# Mutating a nanobody against a probable Fe(2+)-trafficking protein

The target is a probable Fe(2+)-trafficking protein from Gammaproteobacteria.

Target sequence: MSRTVMCRLHKEELPGLAKPPFPGARGEDIFQNISQKAWDEWQHHQTMIINERHLNMMDAKDRKYLMGEMDKYFAGEEFEQAEGYVPPSE

Starting nanobody, numbered sequentially along the chain: QVQLVESGGGLVQAGGSLRLSCAASGYTSSINVMGWYRQAPGKERELVAGILLSIGKLYYADSVKGRFTISRDNAKNTVYLQMNSLKPEDTAVYYCAAIELGSPDADYWGQGTQVTVSS

In silico complex, binder last:
Amino acid sequence: MSRTVMCRLHKEELPGLAKPPFPGARGEDIFQNISQKAWDEWQHHQTMIINERHLNMMDAKDRKYLMGEMDKYFAGEEFEQAEGYVPPSE
Amino acid sequence: QVQLVESGGGLVQAGGSLRLSCAASGYTSSINVMGWYRQAPGKERELVAGILLSIGKLYYADSVKGRFTISRDNAKNTVYLQMNSLKPEDTAVYYCAAIELGSPDADYWGQGTQVTVSS
């Protein structure tokens, strides 16, 4: 565990992932800019979405929906400041 | 990166049973979902069954509910499809799939195993 990143979500240097979580630009962005801590938090949040929305992860439309939620999750704090919007937290 | 090898297909009479296995190897730590699709000649590929590995949530096509059971072993590198009460319409090539939920472009597929149910 030798690398850290400036975590986009937590706004501090934290341990990064050992490797990109998947190939391509989205995976590389996460590798460079999202801490392991933030990634683990998303994994938990992802599970809650799947259960609450009854997503079928064998269905491509449901996977696309979940990917969109991931993009919002990792952009949300910067996005929040620009909008002044406060989503409900449950 | 991830290789999937199906086994267990074959010829069986209607009413019989088969058990398919799918062994995953390689870079499996990023795989979140494993499951089975099938494609009969002249038809589109369809979902059969799947399992969300993190919490064990199971998914089944309506056409196989009550007859097919998906499961995995404790090592989570192998999933099984127990197919009971087989019908001729179950005849198809069965494909194992592994899916990374964080990347919709990174699905992995096996080469397929033939299941033939004679009447």
């Amino acid at each position: 565990m030798s690398r850290t990143v400036m975590c986009r979500l937590h706004k501090e240097e934290l341990p990064g992932l050992a490797k990109p979580p998947f190939p391509g630009a989205r995976g590389e962005d996460i590798f460079q800019n999202i801490s392991q801590k933030a990634w683990d938090e998303w994994q938990h949040h992802q599970t809650m979405i799947i259960n609450e929305r009854h997503l079928n992860m064998m269905d491509a439309k449901d996977r696309k929906y979940l990917m969109g939620e991931m993009d919002k999750y990792f952009a949300g704090e910067e996005f929040e400041q620009a909008e002044g919007y406060v989503p409900p937290s449950e | 990166q991830v290789q999937l090898v199906e086994s267990g297909g074959g010829l069986v009479q209607a009413g019989g049973s088969l058990r398919l296995s799918c062994a995953a190897s390689g870079y499996t730590s990023s795989i979140n979902v494993m499951g089975w699709y099938r494609q009969a000649p002249g038809k589109e590929r369809e979902l059969v069954a799947g399992i969300l590995l993190s919490i064990g949530k199971l998914y089944y096509a309506d056409s196989v509910k009550g007859r097919f059971t998906i499961s995995r072993d404790n090592a989570k590198n192998t999933v099984y499809l127990q197919m009971n009460s087989l019908k001729p319409e179950d005849t198809a090539v069965y494909y194992c799939a592994a899916i990374e939920l964080g990347s919709p472009d990174a699905d992995y597929w096996g080469q397929g195993t033939q299941v033939t149910v004679s009447s």

All structures and outcomes here are computed predictions, not experimental measurements.

## Round 1

Mutating the binder's glycine 50 to asparagine (CDR2) and glycine 102 to isoleucine (CDR3) is predicted to be deleterious. Gly50 grazes the target's Met58, and Gly102 grazes its Phe22, Arg26 and Met67. The mutant has no reliable modelled pose. Larger side chains may crowd these spots, but neither mutation can be singled out. The starting design remains the incumbent, the best so far.

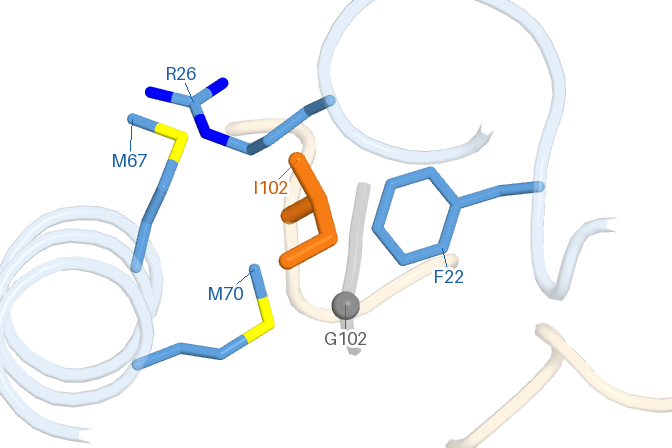
Glycine 102 to isoleucine near target Phe22, Arg26, Met67 and Met70, with the old side chain gray, the new one orange and target residues blue. Dashes in these pictures mark polar contacts in a single prediction; the description keeps to bonds found in a majority of the models.

## Round 2

Glutamate 100 to phenylalanine, in CDR3, is predicted to be beneficial. Glu100 only brushes the target's Pro23, whereas Phe100 rests against both Phe22 and Pro23. An aromatic ring probably suits this nonpolar loop better than a carboxylate does. The binder's Tyr27 also gains contact with Pro23 and a hydrogen bond to the target's Pro20 backbone. This design becomes the incumbent.

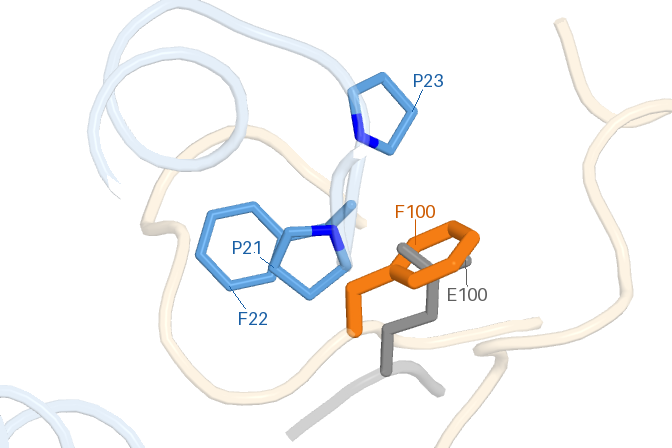
Glutamate 100 to phenylalanine beside target Pro21, Phe22 and Pro23.

## Round 3

For phenylalanine 100 to serine with glycine 102 to valine, the predicted effect is strongly negative. Ser100 keeps no lasting target contact. Val102 reaches the target's Phe22 and Met70 but lacks Gly102's backbone hydrogen bond to Arg26. The binder's Tyr27 also loses its hydrogen bond, and its Ser103 leaves Phe22. Removing the ring is a plausible cause, though valine may contribute.

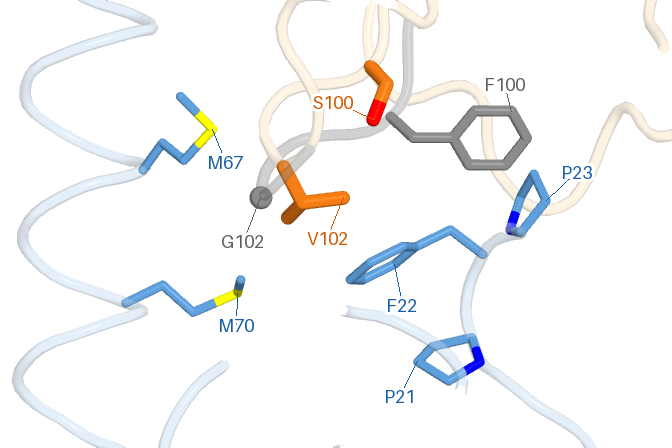
Glycine 102 to valine and phenylalanine 100 to serine, with target Phe22, Pro23, Met67 and Met70.

## Round 4

Glycine 56 to aspartate, in CDR2, together with phenylalanine 100 to arginine is predicted to be deleterious. Position 56 stays clear of the target. Arg100 still lies against the target's Phe22 and Pro23, but the binder's Tyr27 leaves Pro23 and Gly102 loses its hydrogen bond. A flexible, charged chain may substitute poorly for a ring, or Asp56 may strain its loop.

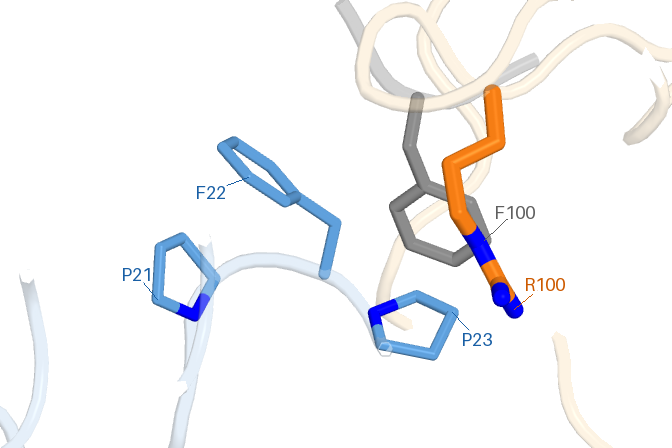
Phenylalanine 100 to arginine beside target Pro21, Phe22 and Pro23.

## Round 5

Pairing serine 29 to asparagine, in CDR1, with glycine 102 to alanine has a negative predicted effect. Ser29 hydrogen-bonds to the target's Lys19, while Asn29 finds no stable partner. Ala102 retains the backbone bond to the target's Arg26 and adds contact with Phe22 and Met70. The lost serine bond could be responsible, but so could a need for glycine's flexibility.

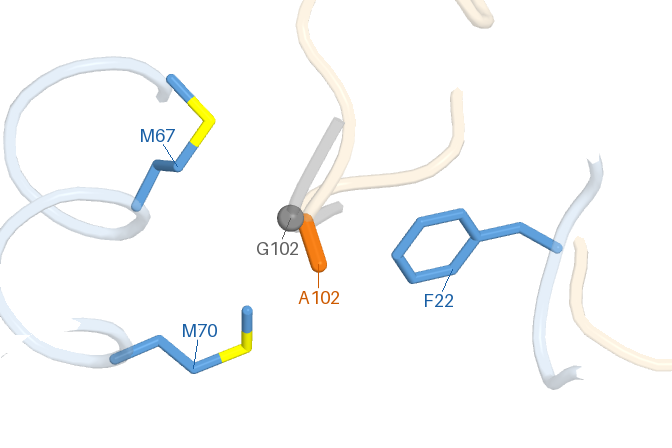
Glycine 102 to alanine near target Phe22, Met67 and Met70.

## Round 6

Tyrosine 27 to glutamine, in CDR1, is predicted to be neutral. Tyr27 hydrogen-bonds to the target's Pro20 backbone and covers Phe22 and Pro23, and Gln27 keeps none of this. The contacts do not explain why so little changes. The incumbent retains tyrosine.

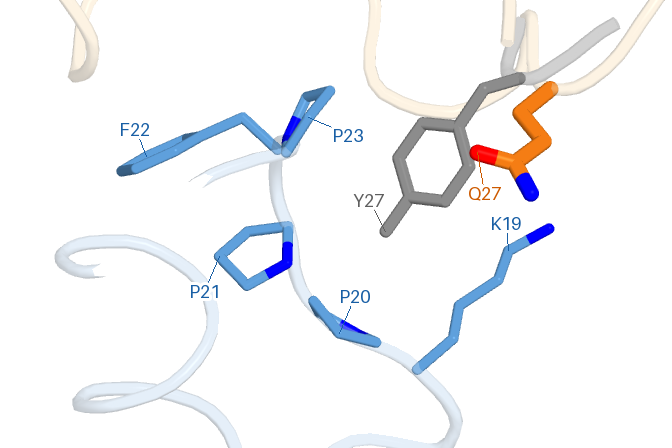
Tyrosine 27 to glutamine beside the target loop from Lys19 to Pro23.

## Round 7

The predicted effect of serine 103 to tryptophan, in CDR3, is negative. Ser103 sits against the target's Phe22, whereas Trp103 meets Pro23 instead, and the neighboring Gly102 loses its hydrogen bond to the target's Arg26. The bulky indole may displace this stretch of CDR3.

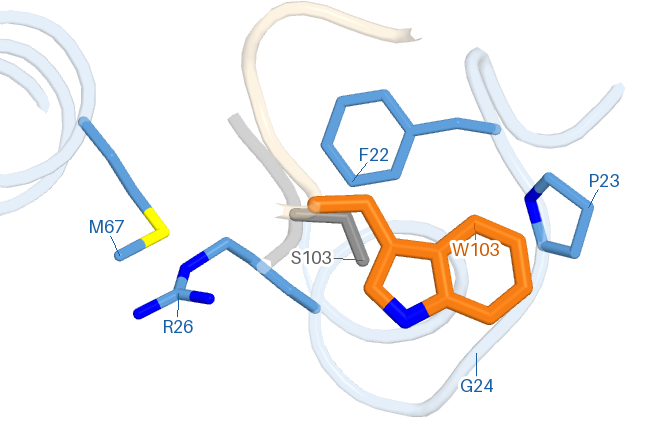
Serine 103 to tryptophan near target Phe22, Pro23, Arg26 and Met67.

## Round 8

Tyrosine 27 to arginine is predicted to be neutral. Arg27 keeps the bond to the target's Pro20 backbone but trades Phe22 and Pro23 for contact with Lys19, bringing like charges together. The binder's Gly102 loses its hydrogen bond too. Position 27 appears tolerant, and the Gly102 bond seems not to be decisive alone. The incumbent stays.

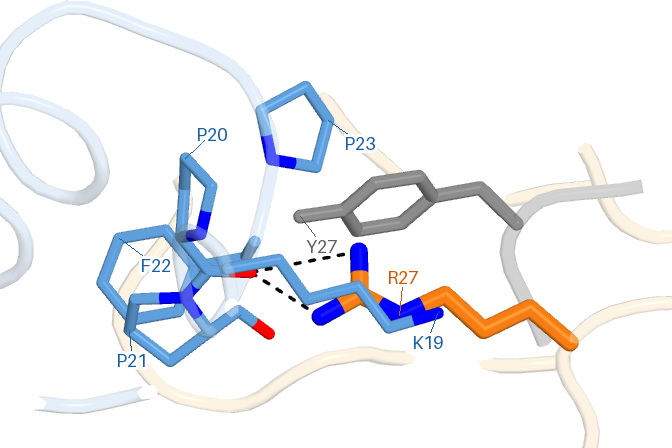
Tyrosine 27 to arginine beside the target loop from Lys19 to Pro23.

## Round 9

Tyrosine 27 to aspartate combined with aspartate 107 to glutamate, in CDR3, is predicted to be beneficial. Asp27 exchanges tyrosine's contacts for a salt bridge with the target's Lys19, and Glu107 preserves the salt bridge to its Arg63. The binder's Ala106 gains contact with the target's Pro23 as Phe100 loses it, and the Gly102 hydrogen bond disappears. This round cannot divide the credit, and both mutations enter the incumbent.

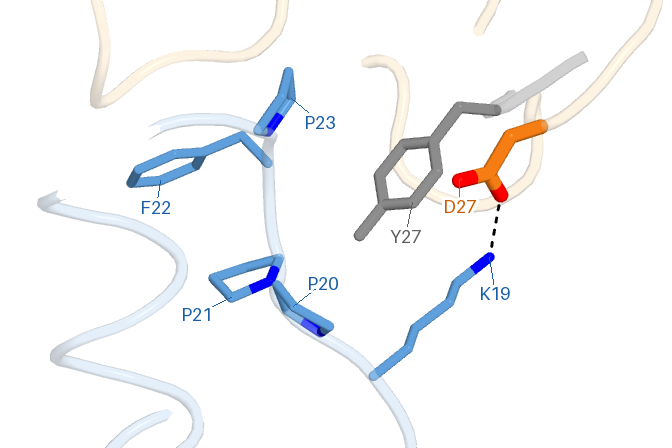
Tyrosine 27 to aspartate beside the target loop from Lys19 to Pro23.

## Round 10

Aspartate 27 to tyrosine has a positive predicted effect and gives a new incumbent. The bridge to the target's Lys19 goes, while the Pro20 hydrogen bond and ring contacts with Phe22 and Pro23 return. The binder's Phe100 regains Pro23, Ala106 leaves it, and Gly102 bonds to the target's Arg26 again.

This design differs from the round 2 incumbent only by Glu107, so that mutation appears to account for the gain in round 9. Its extra methylene may let the carboxylate reach the target's Arg63 more comfortably.

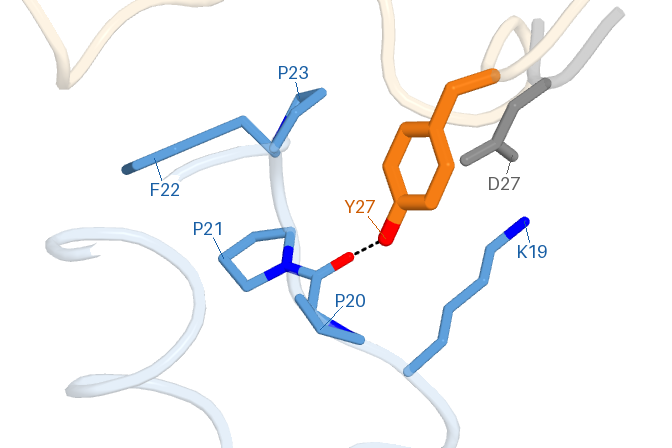
Aspartate 27 to tyrosine beside the target loop from Lys19 to Pro23.

## Round 11

Proline 104 to glutamate, in CDR3, is predicted to be deleterious. Both residues lie against the target's Met67, so the contacts offer no explanation. Proline may usefully stiffen the loop, and a carboxylate may be a poor neighbor for nonpolar methionine.

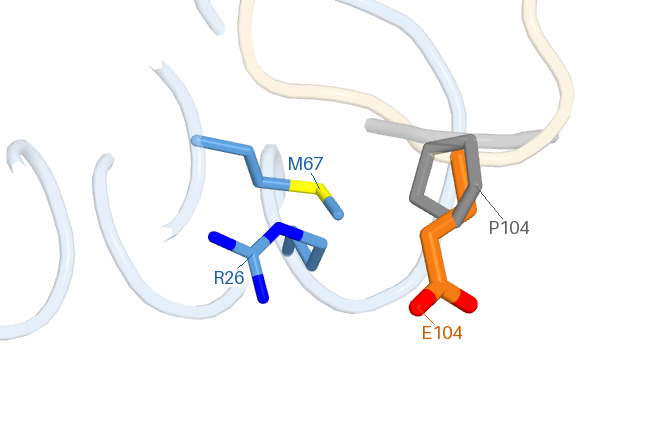
Proline 104 to glutamate near target Arg26 and Met67.

## Round 12

For methionine 34 to arginine, in CDR1, the prediction is neutral. Met34 has no persistent target contact, and Arg34 only skims the target's Met58. The position seems to contribute little to the interface, and the incumbent keeps methionine.

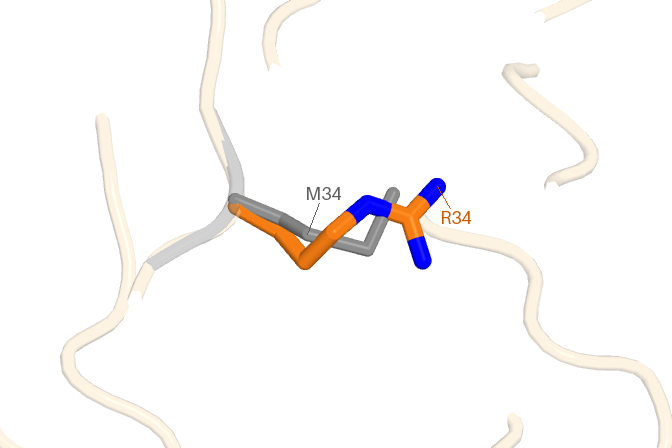
Methionine 34 to arginine, with no target residue close enough to be drawn.

## Round 13

Changing tyrosine 59 to threonine, in CDR2, has a negative predicted effect. Tyr59 hydrogen-bonds to the target's Leu55 backbone and spans Asn56, Met57 and Met58. The shorter Thr59 reaches only Met58. The binder's Lys57 takes over the bond to Leu55, which suggests that the cost lies in losing the ring's broad coverage.

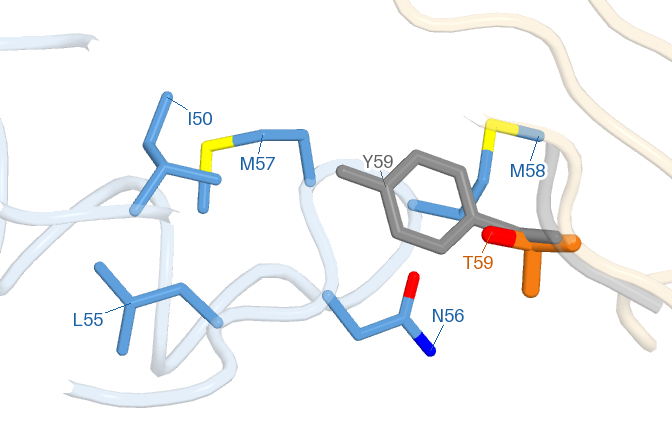
Tyrosine 59 to threonine near target Ile50 and the loop from Leu55 to Met58.

## Round 14

Phenylalanine 100 to asparagine is predicted to be strongly deleterious. Asn100 still touches the target's Phe22 but no longer Pro23, and the binder's Gly102 loses its hydrogen bond. This single mutation supports what rounds 2 to 4 suggest: the site prefers a large nonpolar ring to polar side chains.

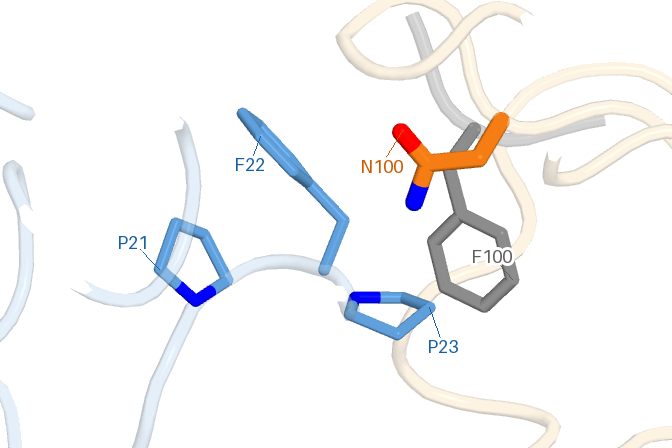
Phenylalanine 100 to asparagine beside target Pro21, Phe22 and Pro23.

## Round 15

With glycine 56 to serine and proline 104 to glutamate, the predicted effect is negative. Position 56 again makes no steady contact, and Glu104 still meets the target's Met67. Glu104 is unfavorable alone in round 11, so it could account for this result without help from serine.

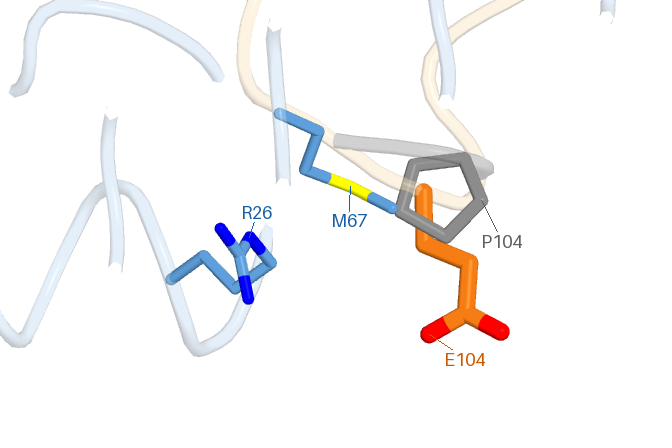
Proline 104 to glutamate, shown with target Arg26 and Met67.

## Round 16

Serine 103 to valine plus tyrosine 108 to phenylalanine, both in CDR3, is predicted to be strongly deleterious. Val103 maintains contact with the target's Phe22, while Phe108 loses tyrosine's faint touch on Pro23. The binder's Tyr27, Ser29 and Gly102 all lose their hydrogen bonds to the target. Branched valine or the missing hydroxyl at 108 may shift the loops, but their effects cannot be separated.

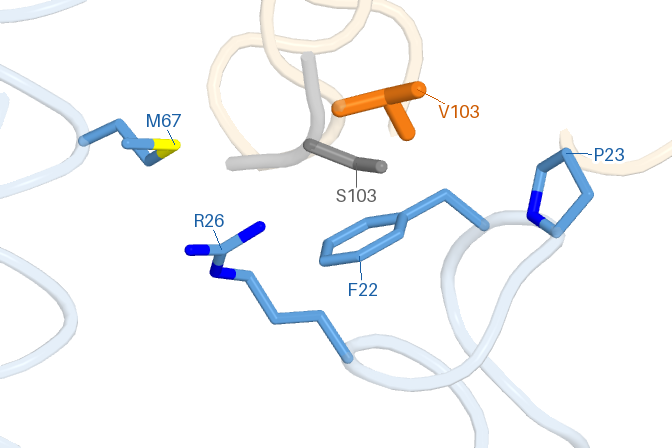
Serine 103 to valine near target Phe22, Pro23, Arg26 and Met67.

## Round 17

Tyrosine 108 to tryptophan is predicted to be deleterious. Tyr108 only grazes the target's Pro23, and Trp108 makes no lasting contact. So small a loss hardly explains the result, and tyrosine may instead help support the binder's own loop.

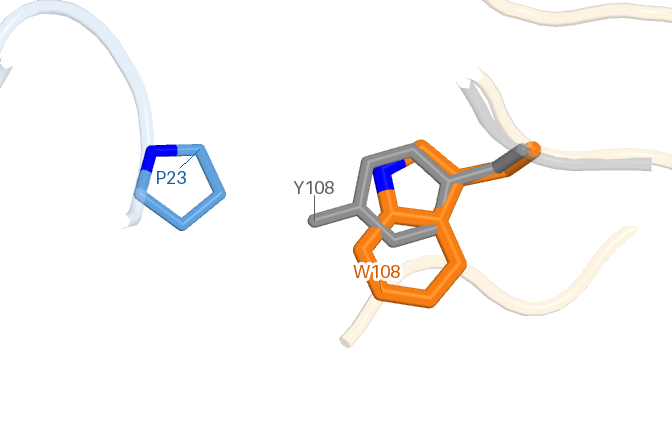
Tyrosine 108 to tryptophan near target Pro23.

## The best design

The round 10 incumbent is the best overall, carrying glutamate 100 to phenylalanine and aspartate 107 to glutamate. It is predicted to be far better than the start, with moderate confidence in its modelled interface.

Final sequence: QVQLVESGGGLVQAGGSLRLSCAASGYTSSINVMGWYRQAPGKERELVAGILLSIGKLYYADSVKGRFTISRDNAKNTVYLQMNSLKPEDTAVYYCAAIFLGSPDAEYWGQGTQVTVSS

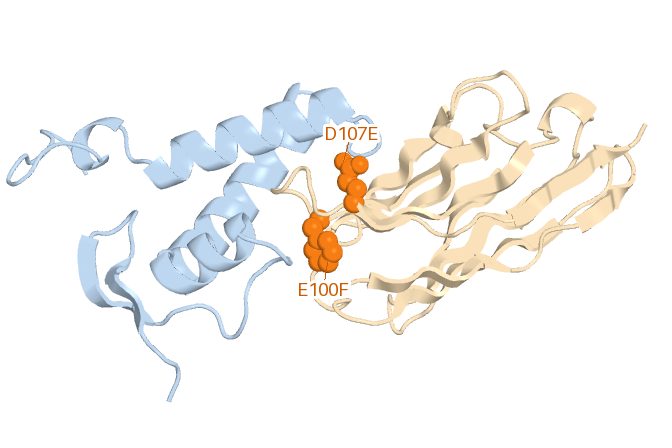
The final complex, with the target pale blue, the binder pale orange and side chains that differ from the start as orange spheres.

## What the predictions favor

At the target's Phe22 and Pro23, the predictions favor an aromatic ring at binder position 100. The binder's Tyr27 shares this loop and outperforms aspartate, though glutamine and arginine are tolerated. Its Ser29 supplies a hydrogen bond to the target's Lys19.

The target's loop from Leu55 to Met58 favors the broad ring of the binder's Tyr59. The binder's Tyr37, Leu47, Leu52 and Leu101 also cover this loop's methionines, and its Ile55 meets the target's helical Thr47, but these positions are untested. The target's Arg63, flanked by the binder's Ile99 and Leu101, pairs with an acid at 107, preferably glutamate.

Near the target's Phe22, Arg26 and Met67, the predictions favor keeping the binder's compact Gly102, Ser103 and Pro104, although Gly102 is only ever changed alongside another residue. They argue against polar side chains at binder position 100, added bulk at 103, glutamate at 104, and replacing Tyr59 or Tyr108.